Biochemist: The target is a bacterial nuclear transport factor 2 family protein.

Target sequence: MRTLIVFLFILFTIIQNSFAQNNAGIERAALDYIEGFYEGDTTKIKRSIHPDLSKFGYGRDKKTKKYKKGNSMSYDKAIDFAREVANNPKWAAPKDAVKKIEILDVQDKIACVKLTLYWGIDYLLMTKNDNKWMITKVLWQSVD

Starting nanobody, numbered sequentially along the chain: EVQLVESGGGLVQAGGSLRLSCVASGINIFDQLLAWYRQPPGNERDWVATIFFKRENYADSVKGRFTVSRDNAKNTLYLQMNSLEPEDTATYYCWDFFNKIWGQGTLVTVSS

Modelled complex:
């Protein structure tokens, strides 16, 4: 009886540790995405964004209140943007720019994350391969 | 095909104002990194201002006098130039970083 109770307790702690490790990996990849774009760091972009990236979004015109679909950003364009910011620090995000990360759902191989950034809201779809979380899809929307 | 077309240049007396426009086609400008540059006669092209979402940056020589802005509904980038000086005489260009595309330029001449 006591041996079974100890085994069940150990199993619960193992499950909690695995969940915490997934969340830490997801958060690190989301931070790499943010910092890579904000500060211009191509290394952080390459290690957080999957080469098959699909990214686009929507912006609302303040006067008409109508949304317009933005341009697509590929993996190569994301790298180019980060490189340009790295070479031109005047284009970096403001020092106090928001970096809010909210993990919405986590599964064994996929996750969904909401970012609040200085340009708007990003929804990330992430996948886990070889114990590494990477971003495969981004939908974003500007905020007023 | 992405194109940028500047307009609004002309002759103005020192202390005057002008507003330059850059109309884009083939892209939506609201999520682009856009800039104004200028090329004074006989000189290299100099950076003037950049806009990306809510972030605006200015060269020290134009801070407080020039304002970059955009109208996303008209797909147009603007440069409001106030308190113009003869040293502001140049051909002004808009630039889109992501597409690596320049406009053809608009000439601004500031007379003393």
């Amino acid at each position: 009886m006591r041996t079974l109770i100890v085994f069940l307790f150990i199993l619960f702690t193992i499950i909690q540790n695995s969940f915490a490790q997934n969340n830490a990996g997801i958060e690190r990849a989301a931070l790499d995405y943010i910092e890579g774009f904000y500060e211009g760091d191509t290394t952080k972009i390459k290690r957080s964004i999957h080469p098959d990236l699909s990214k686009f979004g929507y912006g609302r015109d303040k006067k008409t209140k109508k949304y317009k679909k933005g341009n697509s950003m590929s993996y190569d364009k994301a790298i180019d943007f980060a490189r340009e910011v790295a070479n031109n620090p005047k284009w970096a995000a403001p020092k106090d720019a928001v970096k809010k990360i909210e993990i919405l759902d986590v599964q064994d191989k996929i996750a969904c994350v909401k970012l609040t950034l200085y340009w708007g809201i990003d929804y990330l779809l992430m996948t886990k391969n070889d114990n590494k979380w990477m971003i495969t899809k981004v939908l974003w929307q500007s905020v007023d | 095909e992405v194109q940028l077309v500047e307009s609004g240049g002309g002759l103005v007396q020192a202390g005057g104002s002008l507003r330059l426009s850059c109309v884009a086609s083939g892209i939506n400008i609201f999520d682009q990194l856009l800039a104004w540059y200028r090329q004074p006669p006989g000189n290299e092209r100099d950076w003037v201002a950049t806009i990306f979402f809510k972030r605006e940056n200015y060269a020290d020589s134009v801070k407080g006098r020039f304002t970059v802005s955009r109208d996303n509904a008209k797909n147009t980038l603007y440069l409001q130039m106030n308190s113009l000086e003869p040293e502001d005489t140049a051909t002004y260009y808009c630039w889109d970083f992501f597409n690596k595309i320049w406009g053809q330029g608009t000439l601004v001449t500031v007379s003393s």

Structural biologist: Every structure and binding outcome here is computed rather than measured.

Biochemist: The first design is F52M/K54Y, in CDR2. The binder's F52 rests against the target's F81, while K54 only grazes target residues Y118, V143 and D144. How does it fare?

Structural biologist: It scores below the starting design. The model cannot place the binder reliably, so contacts offer no explanation, and neither mutation can be singled out.

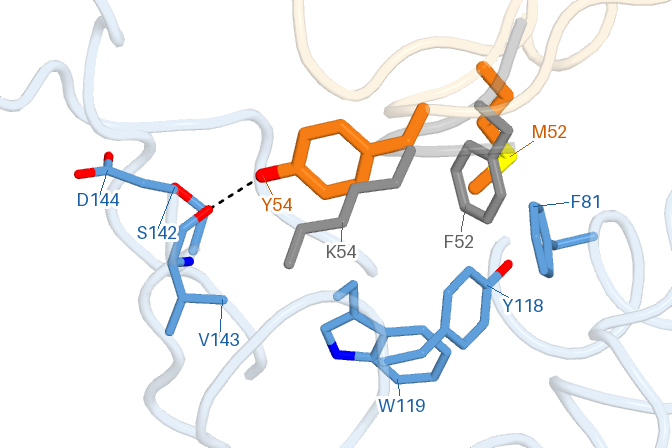
F52M/K54Y near the target's F81, Y118 and V143, with old side chains gray, new ones orange and target residues blue. These views use one predicted model apiece and draw its polar contacts as dashes; the text follows the consensus of the predictions, so the two can differ.

Biochemist: What about F30N/F52Y/K54D/K100I? Besides those CDR2 positions, it changes F30, which lies against the target's Y58, G59, K68, K69, G70 and W140, and K100, which brushes its E84.

Structural biologist: Predicted affinity decreases. Again no dependable binding geometry emerges, leaving the cause unclear, and the starting design stays.

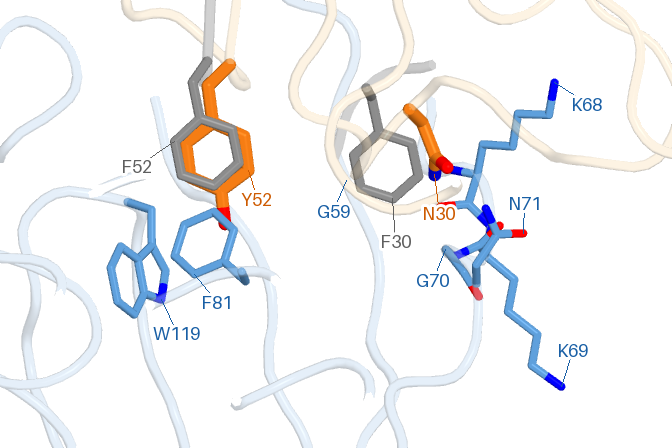
F30N and F52Y with target residues including G59, K68, G70 and F81.

Biochemist: Next is R55M. This CDR2 arginine lies along the target's A92, A93 and P94 and hydrogen-bonds to the A92 backbone.

Structural biologist: It is superior by the score and becomes the best design so far. M55 keeps those neighbors and reaches the target's Y118, although the A92 hydrogen bond goes, as does one from binder T50 to target W91. Alanine and proline offer a largely nonpolar surface, which probably suits an uncharged, flexible side chain.

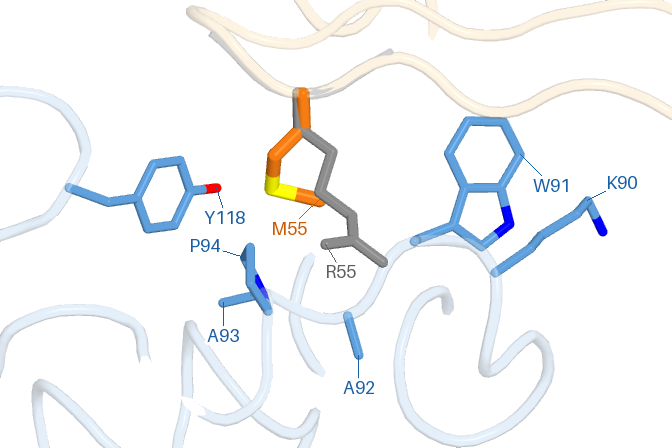
R55M beside the target's A92, A93, P94 and Y118.

Biochemist: On that background, consider F30I/Q32M/L33I/M55K. F30 and M55 sit as described, Q32 skims the target's N71, and L33 leans on its F81.

Structural biologist: By the model, this is less likely to bind than the best design so far, and its placement is uncertain. Lysine returns a charge to position 55, which might be unfavorable, but the CDR1 mutations could equally be responsible.

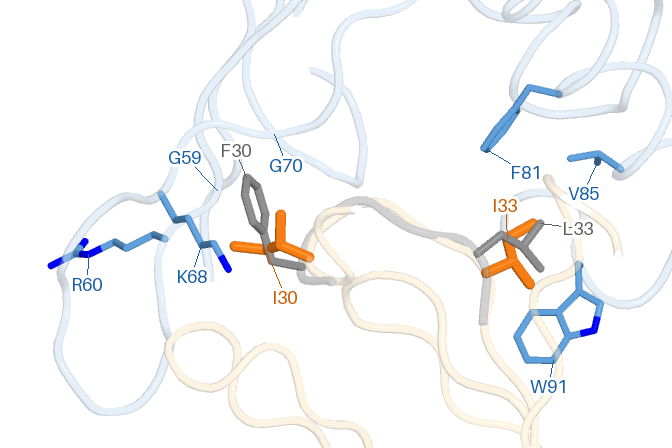
F30I and L33I with target residues including G59, K68, F81 and W91.

Biochemist: And F97M, in CDR3? The phenylalanine touches the target's helical residues D80, F81 and E84.

Structural biologist: Predicted affinity increases, so M97 is carried forward. It stays against F81 and E84. Elsewhere, binder K100 forms a salt bridge with D80, T50 regains its hydrogen bond to target W91, and binder W95 meets that tryptophan too, while L33 leaves F81 and M55 leaves Y118. A slimmer, pliable side chain may let the surrounding residues settle more comfortably.

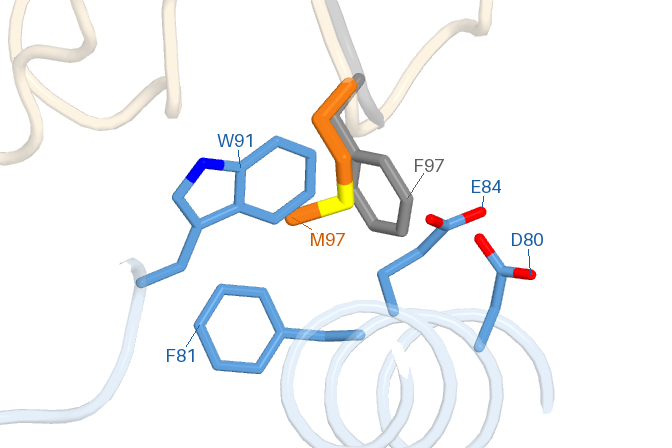
F97M with the target's D80, F81, E84 and W91.

Biochemist: What does F52S do by itself, replacing the ring that contacts the target's F81?

Structural biologist: It scores far below the best design so far. Serine makes only glancing contact with target Y118. The binder's T50, M55 and W95 lose their interactions with W91, and gains at N28, L33 and A35 do not compensate. I infer that serine is too short to fill the space among these target aromatics.

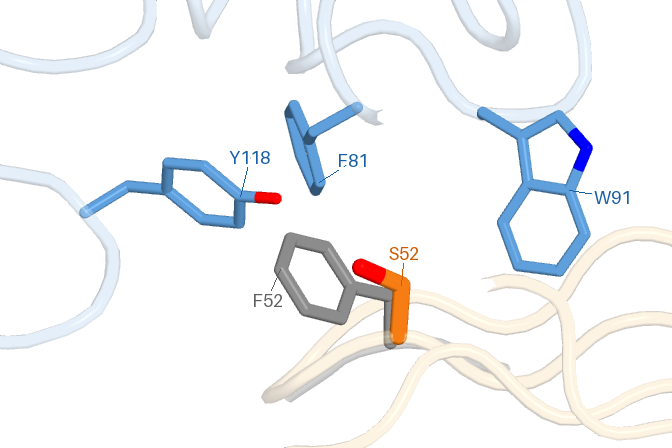
F52S with the target's F81, W91 and Y118.

Biochemist: Then L33Y, in CDR1, where the leucine now sits against the target's W91?

Structural biologist: The model rates it less likely to bind, so L33 stays. Tyrosine touches target F81 and W91 and hydrogen-bonds to Y118 and the W91 backbone, but the T50 hydrogen bond and K100 salt bridge disappear. The ring may displace its neighbors, though the contacts do not clearly explain the result. New hydrogen bonds need not improve a whole interface.

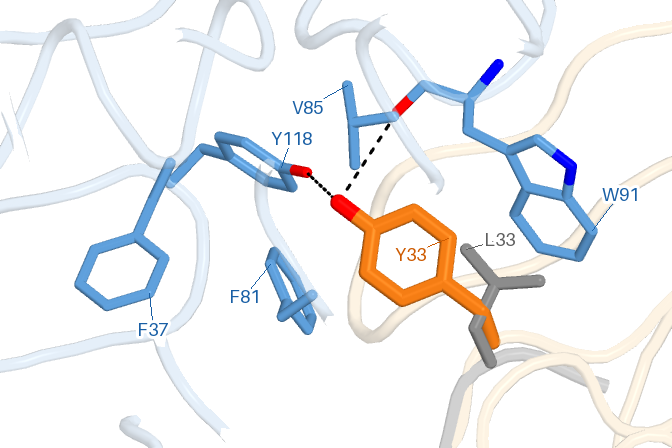
L33Y among the target's F37, F81, V85, W91 and Y118.

Biochemist: How about F30V/L33N? That changes the same leucine, along with the phenylalanine spanning the target's Y58, G59, K68 to G70 and W140.

Structural biologist: This pair scores above the best design so far, and both mutations are kept. V30 touches only G59, while N33 reaches F81 as well as W91. Binder A35 and F52 gain contact with W91, although F52 leaves F81, and M55 and the T50 hydrogen bond let go of W91. Smaller side chains may seat CDR1 differently, but I cannot divide the credit. The broad footprint of F30 appears dispensable.

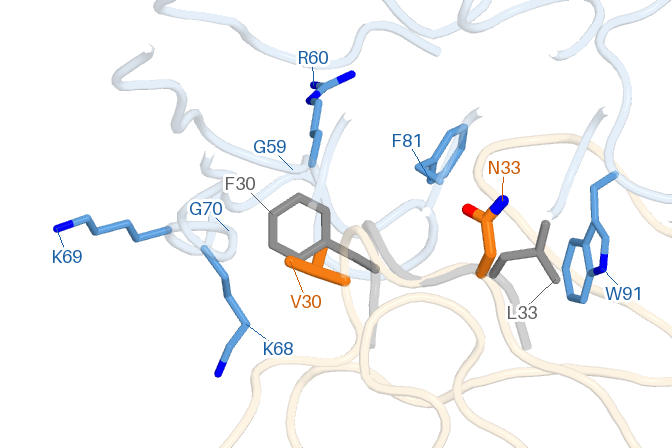
F30V/L33N with target residues including G59, K68, F81 and W91.

Biochemist: Now take V30R, replacing that valine next to the target's G59.

Structural biologist: Predicted affinity decreases sharply. Arginine still touches G59, but binder N28 loses its hydrogen bond to the K69 backbone, and D31 loses G70 and its bond to the N71 backbone. A long, positive side chain near the target's R60 and K68 plausibly disturbs the loop through bulk or repulsion. Valine remains.

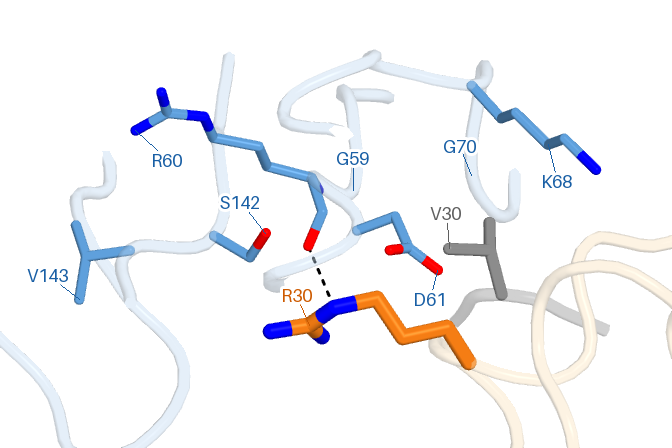
V30R near the target's G59, R60, D61, K68 and G70.

Biochemist: The next design is D31L/L34F/A35F/N57E. Binder D31 hydrogen-bonds to the side chain and backbone of target N71 and touches G70 and W140. L34 is marginally near W91, A35 rests on it, and N57 bonds to the K90 backbone.

Structural biologist: It is far inferior by the score. L31 touches target W140 and S142, but its side chain cannot hydrogen-bond to N71. F34 has no consistent partner, F35 stays on W91, and E57 hardly reaches K90. Binder N33 also leaves F81 and W91. Losing polar anchors is a reasonable suspect, though the added bulk could matter too.

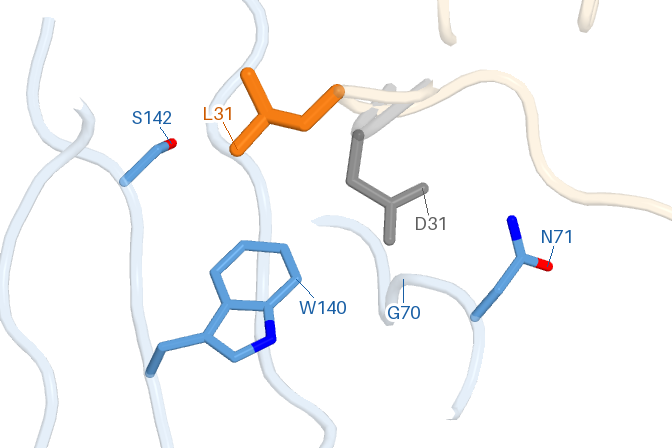
D31L with the target's G70, N71, W140 and S142.

Biochemist: What of K54N/F98L? K54 has only a faint contact with the target's Y118, and F98, in CDR3, lies against its M73 and K77.

Structural biologist: The model finds this more likely to bind, making it the best design so far. N54 hydrogen-bonds to the target's V143 backbone, and L98 sits along K77, D80 and F81. Binder F52 shifts from W91 to F81 and W119. The shorter polar residue and the leucine's fit against the helix could each help, but neither is isolated.

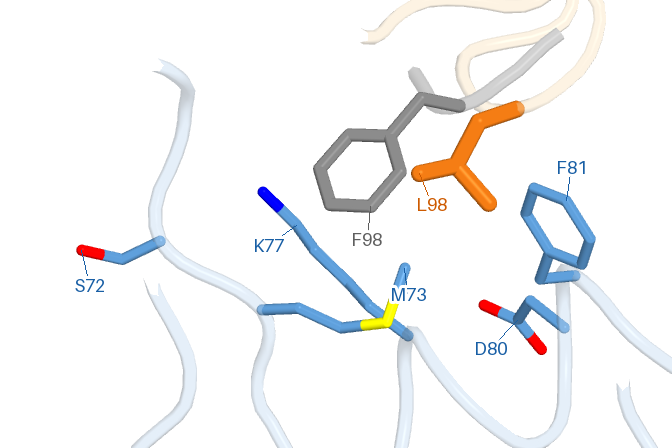
F98L with the target's S72, M73, K77, D80 and F81.

Biochemist: Suppose we add D31S/F52L. D31 still holds the target's N71 and touches G70 and W140, while F52 now meets its F81, Y118 and W119.

Structural biologist: That scores below the best design so far. S31 keeps W140 but trades N71 for hydrogen bonds to target S142 and D144, and L52 touches only W91. Binder F53 loses W140, and N54 loses its V143 bond. Both replacements may be too short for the original partners, and either could account for the decline.

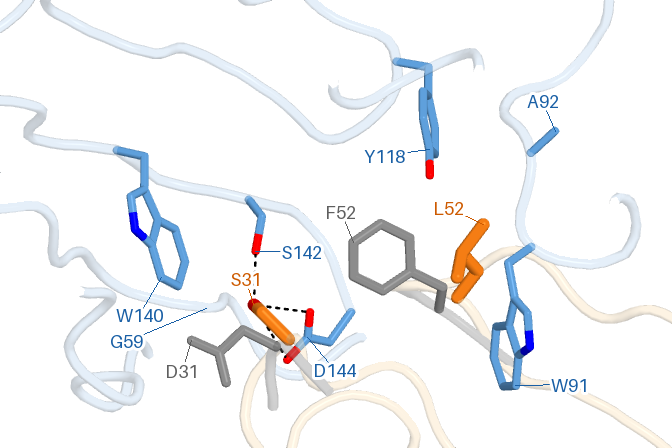
D31S/F52L with target residues including W91, W140, S142 and D144.

Biochemist: And N28T/Q32F, in CDR1? N28 touches the target's K68 and G70, bonds to the K69 backbone, and uses its own backbone to bond to N71. Q32 now hydrogen-bonds to N71 too.

Structural biologist: Predicted affinity decreases by a wide margin. T28 lies against G70 and N71 and keeps the backbone bond to N71, but gives up K68 and K69. F32 touches N71 without hydrogen bonding, and binder N54 loses its V143 bond. Either lost CDR1 hydrogen bond might be responsible, and the pair is dropped.

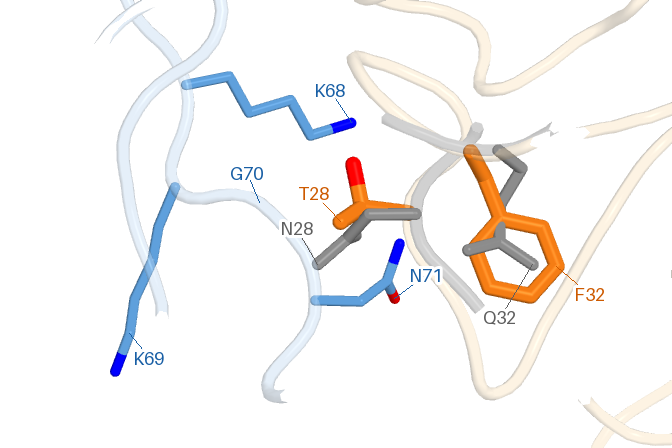
N28T/Q32F with the target's K68, K69, G70 and N71.

Biochemist: Then there is N28T/F52R/F53H/N57K. N28 and F52 have the contacts just described, F53 lies against the target's W119, W140 and S142, and N57 bonds to its K90 backbone.

Structural biologist: This is superior by the score, and all four are carried forward. R52 touches target F81 and Y118, and hydrogen-bonds to Y118 and the backbones of F37, Y38 and W91. H53 sits against Y118, W119 and W140, while K57 bonds to the backbones of P89, K90 and A92. Long, positive side chains can reach backbone carbonyls, which may explain the gain, though no mutation is isolated. T28 sits as it did alongside F32, making Q32F the likelier source of that earlier drop.

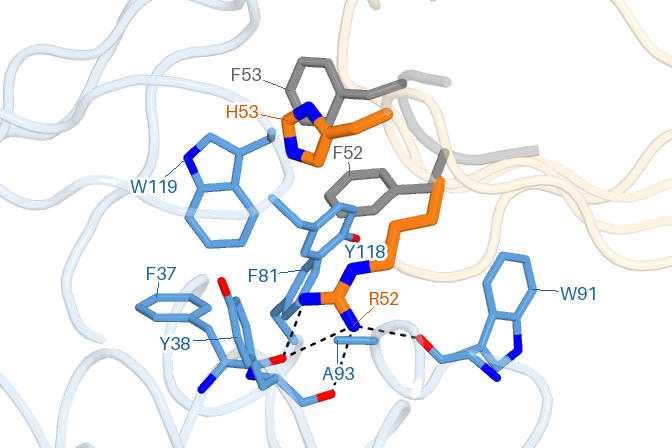
F52R and F53H with target residues including F37, Y38, F81, Y118 and W119.

Biochemist: What happens with K57N/M97F? K57 holds the target's P89, K90 and A92 backbones, and M97 touches its F81, E84, V85 and W91.

Structural biologist: The design is much less likely to bind, by the model. N57 retains only the K90 bond, while F97 has the same partners as methionine. Binder R52 loses its Y38 bond and its packing against Y118. Both reversions may contribute: asparagine has less reach, and methionine already scored above phenylalanine at 97 as a lone mutation.

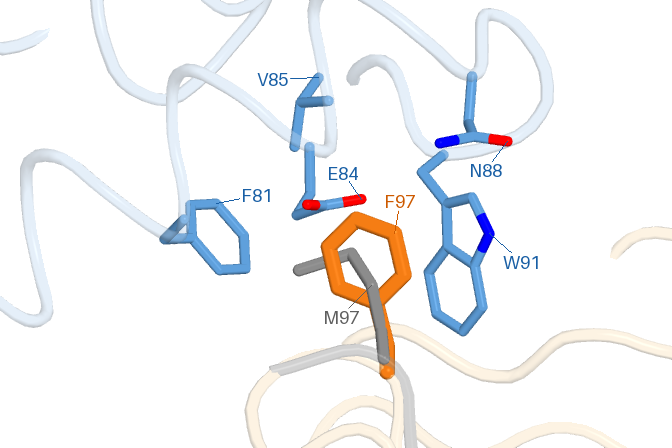
M97F with the target's F81, E84, V85, N88 and W91.

Biochemist: Which design is best overall?

Structural biologist: The one carrying N28T/F30V/L33N/F52R/F53H/K54N/R55M/N57K/F97M/F98L. It scores far above the starting nanobody, and its interface is predicted with confidence.

Final sequence: EVQLVESGGGLVQAGGSLRLSCVASGITIVDQNLAWYRQPPGNERDWVATIRHNMEKYADSVKGRFTVSRDNAKNTLYLQMNSLEPEDTATYYCWDMLNKIWGQGTLVTVSS

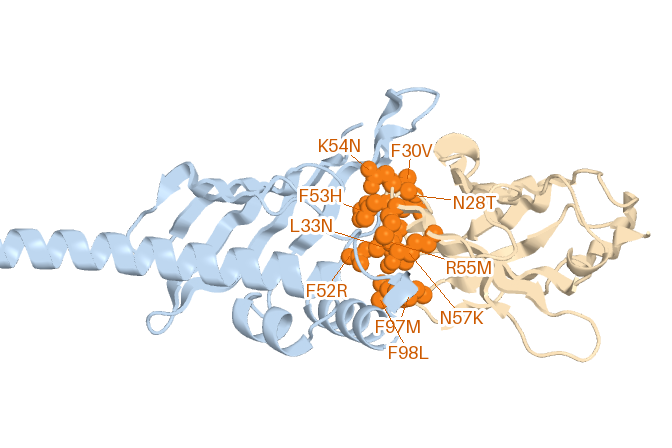
The final complex, with the target pale blue, the binder pale orange and side chains that differ from the start as orange spheres.

Biochemist: So what does this target want from a binder?

Structural biologist: The predictions favor coverage of its aromatic residues F81, W91, Y118, W119 and W140, combined with hydrogen bonds to its backbone and N71. In the binder's CDR1, that means compact residues at 30 and 33, with polar D31 and Q32 holding N71. In CDR2, they favor a large residue at 52, with arginine both packing and hydrogen bonding, a ring at 53, methionine at 55 along the target's alanines and proline, and lysine at 57 reaching its backbone. In CDR3, methionine at 97 and leucine at 98 suit the helix around F81.

The clearest things to avoid, each seen as a single mutation, are arginine at 30, tyrosine at 33, serine at 52 and phenylalanine at 97. Replacing D31 or Q32 also looks unfavorable, although that evidence comes only from combined mutations.